Interviewer: The target is a GIY-YIG domain-containing protein from a Puniceicoccaceae bacterium: MSSYSQSGTWSVYIIRCADSTLYTGISTNVTRRFEEHTSSSPRSAKYLRGRTPLELIYAKEIGTQSEATIEERRIKALTKAQKLNLVAELS

The starting nanobody, numbered sequentially along its chain, is: QVQLQESGGGLVAAGGSLRLSCAASGNISSSIYLGWYRQAPGKERELVASIFSGGTTGYADSVKGRFTISRDNAKNTVYLAMASLKPEDTAVYYCAANNLLGSGSGGGGGVVYYYWGQGTQVTVSS

Predicted structure:
Amino acid sequence: MSSYSQSGTWSVYIIRCADSTLYTGISTNVTRRFEEHTSSSPRSAKYLRGRTPLELIYAKEIGTQSEATIEERRIKALTKAQKLNLVAELS
Amino acid sequence: QVQLQESGGGLVAAGGSLRLSCAASGNISSSIYLGWYRQAPGKERELVASIFSGGTTGYADSVKGRFTISRDNAKNTVYLAMASLKPEDTAVYYCAANNLLGSGSGGGGGVVYYYWGQGTQVTVSS
Repeated sequence: MSSYSQSGTWSVYIIRCADSTLYTGISTNVTRRFEEHTSSSPRSAKYLRGRTPLELIYAKEIGTQSEATIEERRIKALTKAQKLNLVAELS
Repeated sequence: QVQLQESGGGLVAAGGSLRLSCAASGNISSSIYLGWYRQAPGKERELVASIFSGGTTGYADSVKGRFTISRDNAKNTVYLAMASLKPEDTAVYYCAANNLLGSGSGGGGGVVYYYWGQGTQVTVSS
């Protein structure tokens, strides 16, 4: 069963904000989380409020919450250029 | 796969209005969102408006209150109504669809992919 994702599997993602800053997060449902961030939802991240419109530029399935948290921390420590290199690996 | 075709661009006087259309074919309902981007000569492409399948919209501050994005699912078409146009709105306008390819049906991880139209020129004269 090598090719399917479950709601309990965590992904890391990167959003580009209107001011060109990058936001890194984790979620079991990137599509839902991205839409929440774009809307006025109370569940949206505080940092992203007032920085719309948002672009989803990167997503990667990781695994457990602990594993995704480690990857999130690693990505947050990268420079903007390094984060954009992750995006460029998409082709 | 998604194919996008823009139309409705042209020359308009400042203060005028235009409506851009983006006709889509393929599986547009699986897109995370559809959006309008614009690119002026010598500038980077910027997202000006987006609409999600659930109806959530987003706008750049520079166009809020003047531009309205909407969709007609029966026609597989996304629109950008542009009012109170200014010379700084002069650009090539692109329709784009953002998809999350691969991974399971739960909306988890996967590869972020963008489909682009060919663009339509909007020129706002002073």

Designer: Every structure and binding outcome here is a prediction, with no measurement behind it.

Interviewer: What do the binder mutations p.Phe52Leu and p.Gly58Ala do?

Designer: In CDR2, Phe52 rests against target Phe34, Glu35 and Thr38, while Gly58 grazes target Pro53. This variant is expected to be a stronger binder and becomes the running best. Leu52 keeps all three helix contacts, and Ala58 takes over from binder Ala60 against target Pro53. Leucine may fit better, or the added methyl may help.

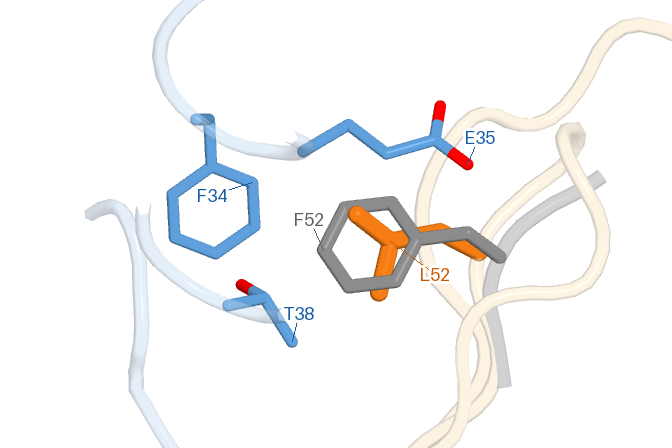
Mutation p.Phe52Leu, with the old side chain gray, the new one orange, and target Phe34, Glu35 and Thr38 blue. In every panel, a dashed line is a polar contact in that particular model; the description keeps to bonds found in a majority of the models.

Interviewer: What about p.Tyr33Arg with p.Gly107Ala?

Designer: Tyr33 in CDR1 lies against target Phe34, and Gly107 in CDR3 shares a backbone hydrogen bond with target Glu61. The pair is predicted to destabilize the complex greatly. No reliable pose emerges, though arginine may be a poor partner for phenylalanine.

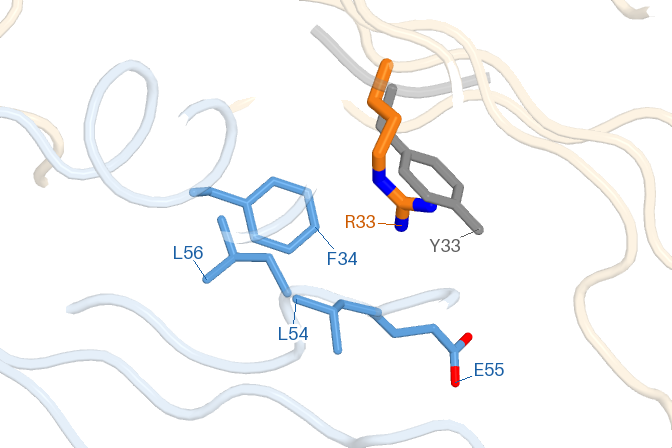
Mutation p.Tyr33Arg with target Phe34, Leu54, Glu55 and Leu56.

Interviewer: And p.Tyr33Lys with p.Leu100Tyr?

Designer: Tyr33 meets target Phe34, while Leu100 in CDR3 brushes target Thr31 and Leu56. A much weaker binder is expected, and its placement is uncertain. Lost aromatic packing or extra bulk at position 100 could be responsible.

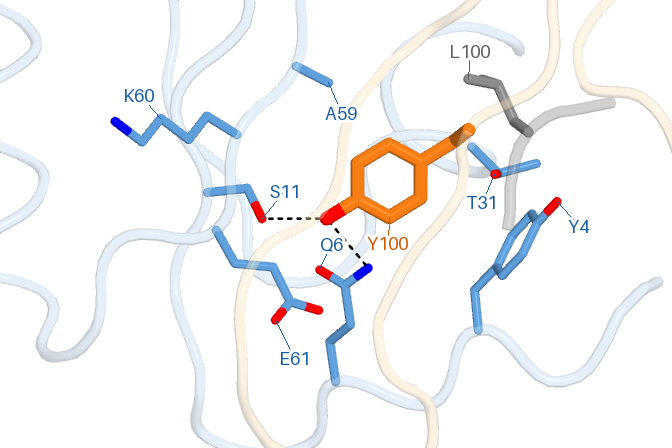
Mutation p.Leu100Tyr with target residues including Thr31, Ala59, Lys60 and Glu61.

Interviewer: How do p.Val111Ala and p.Tyr113Val fare?

Designer: In CDR3, Val111 leans on target Leu90, and Tyr113 has no lasting target contact. Together the mutations are predicted to stabilize the complex, so both join the running best. Ala111 only skims target Ala59 and Val113 finds no steady partner, so the contacts don't explain the gain.

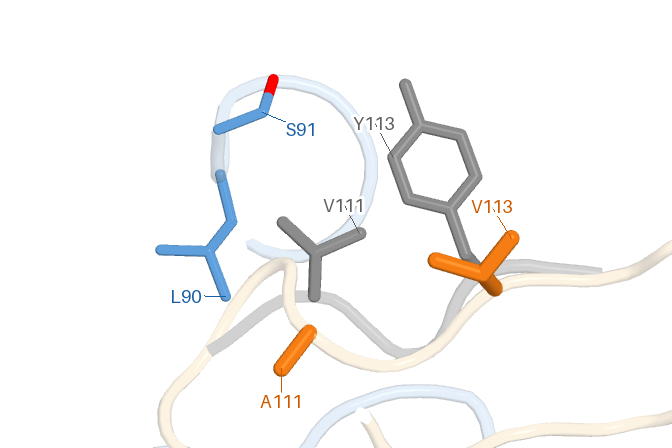
Mutations p.Val111Ala and p.Tyr113Val with target Leu90 and Ser91.

Interviewer: What happens with p.Leu100Glu and p.Gly110Arg?

Designer: Leu100 now sits against target Val30, and Gly110 in CDR3 grazes target Ala59 and Leu90. This variant is expected to be a far weaker binder. Glu100 holds no steady contact, and Arg110 merely brushes target Ala59 and Lys60. A carboxylate probably suits the nonpolar valine poorly, though either mutation could contribute.

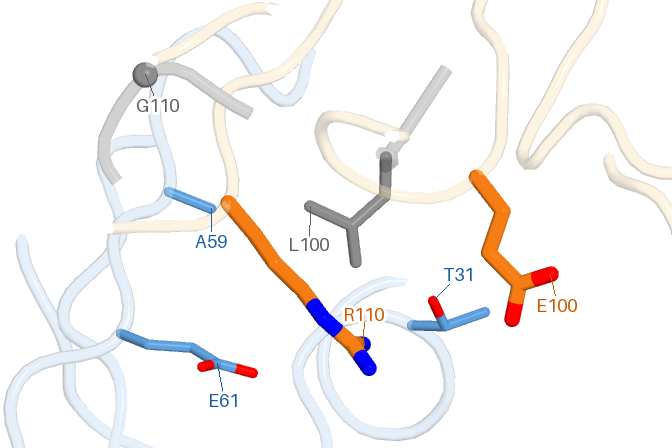
Mutations p.Gly110Arg and p.Leu100Glu with target Thr31, Ala59 and Glu61, the old binder overlaid on the new pose.

Interviewer: And p.Tyr59Trp with p.Ser103Arg?

Designer: Tyr59 in CDR2 lightly touches target Thr52 and Pro53, while Ser103 in CDR3 hydrogen-bonds to target Glu61. The changes are predicted to destabilize the complex severely. Trp59 adds no packing, Arg103 has no steady partner, and binder Thr56 loses contacts with target Glu35. Arginine may be too long to replace serine, despite its complementary charge.

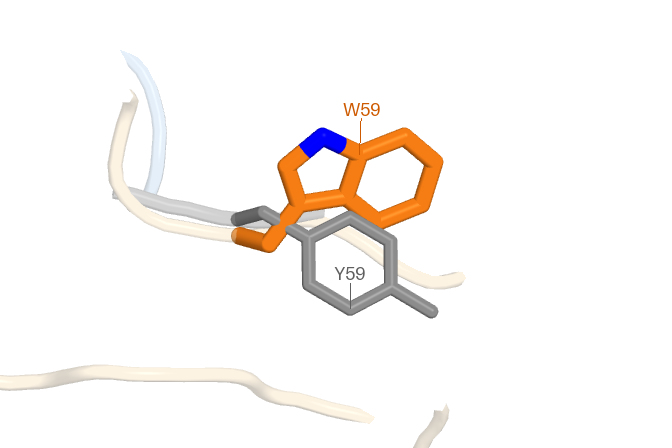
Mutation p.Tyr59Trp, with no target residue close enough to draw.

Interviewer: What of p.Leu52Ile and p.Val112Ser?

Designer: Leu52 covers target Phe34, Glu35 and Thr38, and Val112 in CDR3 lies along the target strand from Leu56 to Ala59. The expectation is a much weaker binder, without a dependable pose. Serine may offer that strand too little nonpolar surface, and isoleucine's branching may fit the helix badly.

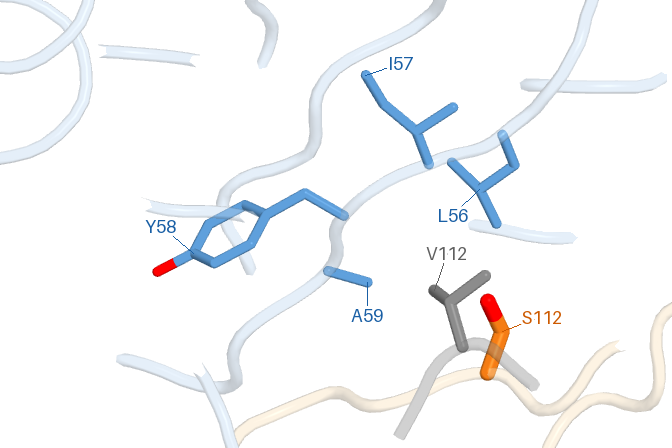
Mutation p.Val112Ser overlaid on the earlier pose, with target Leu56 through Ala59.

Interviewer: How about p.Leu52Lys with p.Tyr114Asn?

Designer: Leu52 occupies that same helix patch, and Tyr114 in CDR3 hydrogen-bonds to the backbone of target Leu56. This pair is predicted to destabilize the complex sharply. The pose is unresolved, but lysine could bury a charge, and asparagine may not reach the backbone.

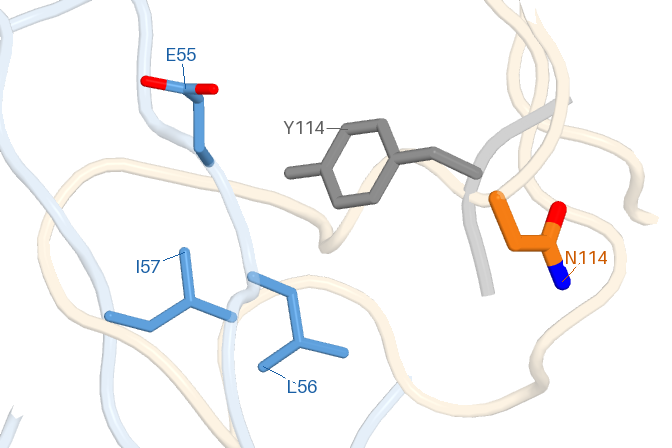
Mutation p.Tyr114Asn overlaid on the earlier pose, with target Glu55, Leu56 and Ile57.

Interviewer: And p.Leu52Glu with p.Gly54Asp?

Designer: Both CDR2 residues meet target Glu35, Leu52 by packing and Gly54 through a backbone hydrogen bond. A far weaker binder is expected. No trustworthy pose results, plausibly because two new acids repel that glutamate.

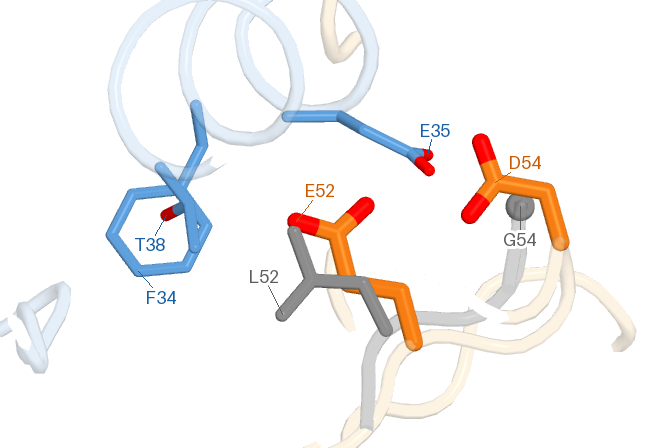
Mutations p.Leu52Glu and p.Gly54Asp overlaid on the earlier pose, with target Phe34, Glu35 and Thr38.

Interviewer: What follows from p.Tyr33Glu and p.Val112Leu?

Designer: Tyr33 now contacts target Phe34 and Glu55, while Val112 lines target Leu56 through Ala59. These mutations are predicted to destabilize the complex greatly, leaving its arrangement uncertain. Glutamate might repel target Glu55, and leucine might crowd the strand.

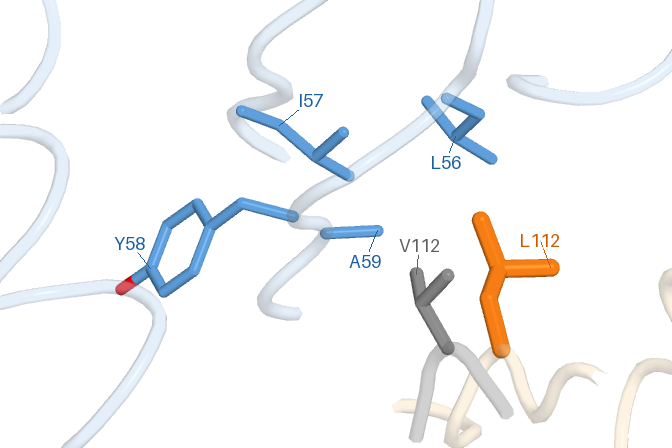
Mutation p.Val112Leu overlaid on the earlier pose, with target Leu56 through Ala59.

Interviewer: What about p.Ser53Pro and p.Gly110Ala?

Designer: Ser53 in CDR2 skims target Thr31 and Glu35, as Gly110 does target Ala59 and Leu90. The variant is expected to be a weaker binder. Ala110 settles against target Lys60 and Leu90, but binder Ile32 loses target Phe34, and binder Tyr33 loses target Glu55. Stiffer loops may shift the binder off those contacts.

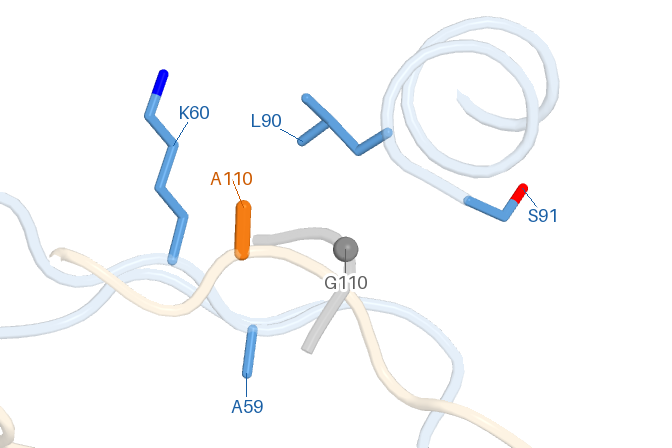
Mutation p.Gly110Ala with target Ala59, Lys60, Leu90 and Ser91.

Interviewer: And p.Tyr59Trp paired with p.Leu100Phe?

Designer: Tyr59 brushes target Thr52 and Pro53, and Leu100 rests on target Val30. A much weaker binder is expected here. Trp59 stays peripheral, Phe100 moves to target Leu56, and binder Val112 loses target Ala59. The ring may disturb the fit, but tryptophan could also be costly, since both variants carrying it fare badly.

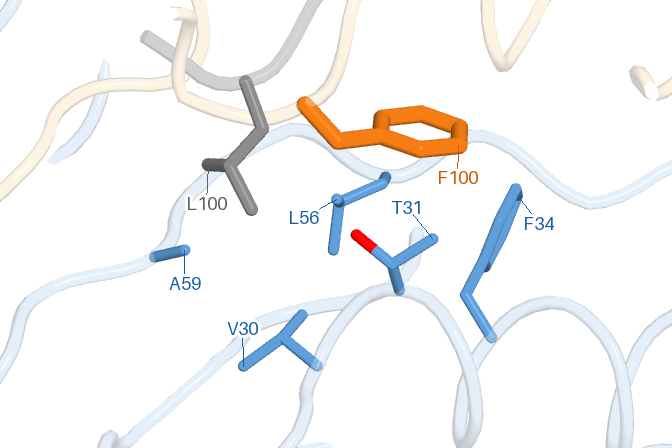
Mutation p.Leu100Phe with target Val30, Thr31, Phe34, Leu56 and Ala59.

Interviewer: How do p.Gly106Asn and p.Gly109Trp compare with the running best?

Designer: Both CDR3 glycines graze target Glu61, and Gly109 also grazes target Lys60. Replacing them is predicted to destabilize the complex. Asn106 has no stable contact, while Trp109 spreads over target Ala59 through Glu61. Binder Val112 loses target Ala59 and binder Tyr33 loses target Glu55, so the new packing may displace more useful contacts.

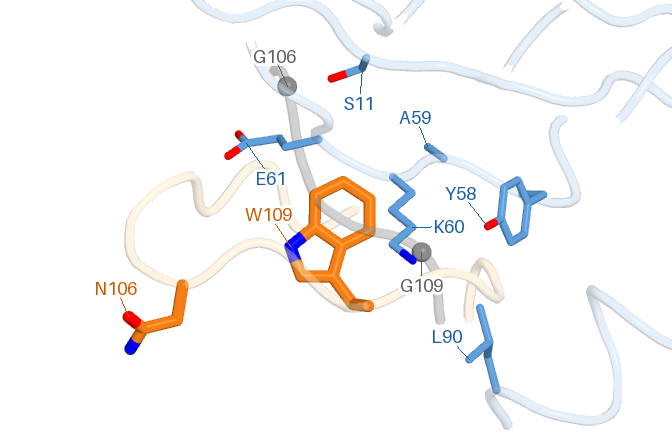
Mutations p.Gly109Trp and p.Gly106Asn with target residues including Ala59, Lys60 and Glu61.

Interviewer: What do p.Leu52Pro and p.Gly109Thr do?

Designer: Leu52 sits on target Phe34, Glu35 and Thr38, and Gly109 lightly meets target Lys60 and Glu61. This is expected to be a far weaker binder, with no reliable placement. Proline may distort CDR2 where it faces the helix.

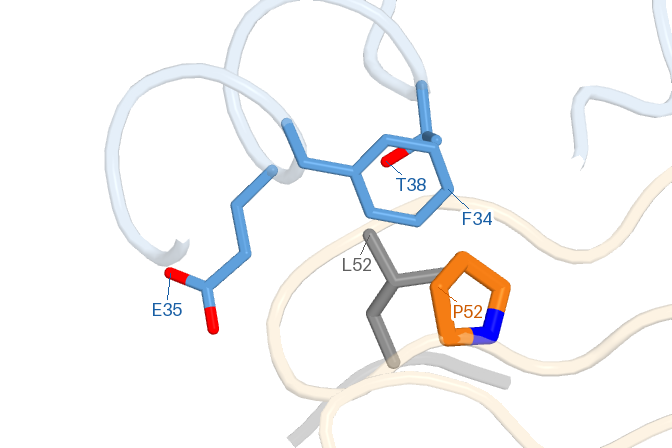
Mutation p.Leu52Pro with target Phe34, Glu35 and Thr38.

Interviewer: And p.Gly109Pro with p.Tyr114Ser?

Designer: Gly109 skims target Lys60 and Glu61, while Tyr114 bonds to the backbone of target Leu56. The combination is predicted to destabilize the complex severely. Its geometry is doubtful, but serine probably cannot reach as far as tyrosine, and proline may constrain the loop.

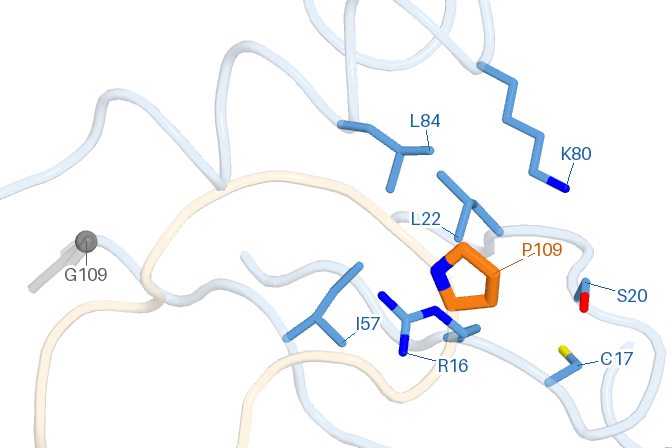
Mutation p.Gly109Pro overlaid on the earlier pose, with target residues including Arg16, Leu22 and Ile57.

Interviewer: What about p.Asn98Val and p.Leu101Glu?

Designer: In CDR3, Asn98 hydrogen-bonds to the backbone of target Leu56, and Leu101 has no persistent target contact. The variant is expected to be a stronger binder and becomes the running best. Val98 only brushes target Leu56, and Glu101 has no steady partner. With a hydrogen bond gone, the contacts don't account for the improvement.

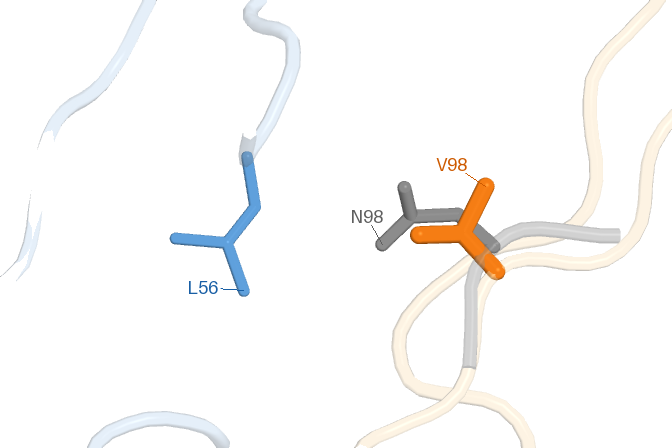
Mutation p.Asn98Val with target Leu56.

Interviewer: Which design is best overall?

Designer: The one combining p.Phe52Leu, p.Gly58Ala, p.Asn98Val, p.Leu101Glu, p.Val111Ala and p.Tyr113Val. It is expected to be a much stronger binder than the starting nanobody, and its interface is modelled with confidence. Its sequence is: QVQLQESGGGLVAAGGSLRLSCAASGNISSSIYLGWYRQAPGKERELVASILSGGTTAYADSVKGRFTISRDNAKNTVYLAMASLKPEDTAVYYCAAVNLEGSGSGGGGGAVVYYWGQGTQVTVSS

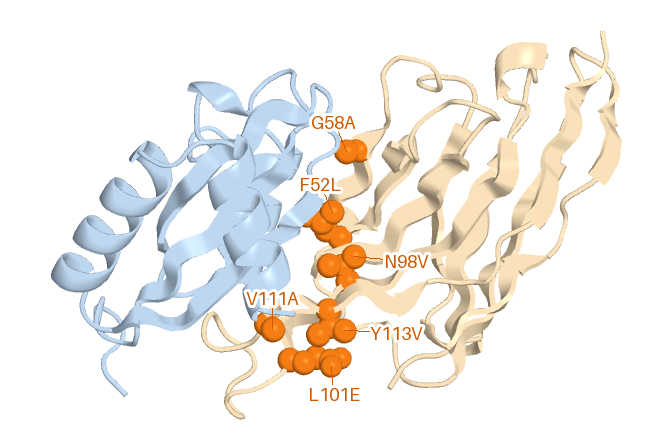
The whole final complex, with the target pale blue, the binder pale orange and the changed side chains as orange spheres.

Interviewer: What does this target want from a binder?

Designer: On the target helix, the predictions favor nonpolar and aromatic cover for Phe34, supplied by binder Ile32, Tyr33 and Leu52. Beside them, binder Gly54 and Thr56 offer neutral hydrogen-bonding partners to target Glu35. Binder Leu47 and the small Ala58 cover target Pro53, while binder Tyr37 hydrogen-bonds to target Glu55.

In CDR3, they favor an aliphatic Leu100 against target Val30, a compact, nonpolar Val112 along the target strand, and a Tyr114 long enough to reach the backbone of target Leu56. The backbone of binder Gly108 bonds to target Ser11.

Because the mutations come in pairs, single-position preferences remain inferences. Still, the predictions argue against charge at binder positions 33, 52 and 54, charge or rings at 100, proline at 52 or 53, tryptophan at 59, short side chains at 114, and replacing the CDR3 glycines. They favor preserving the central helix and strand contacts over adding packing at the edge.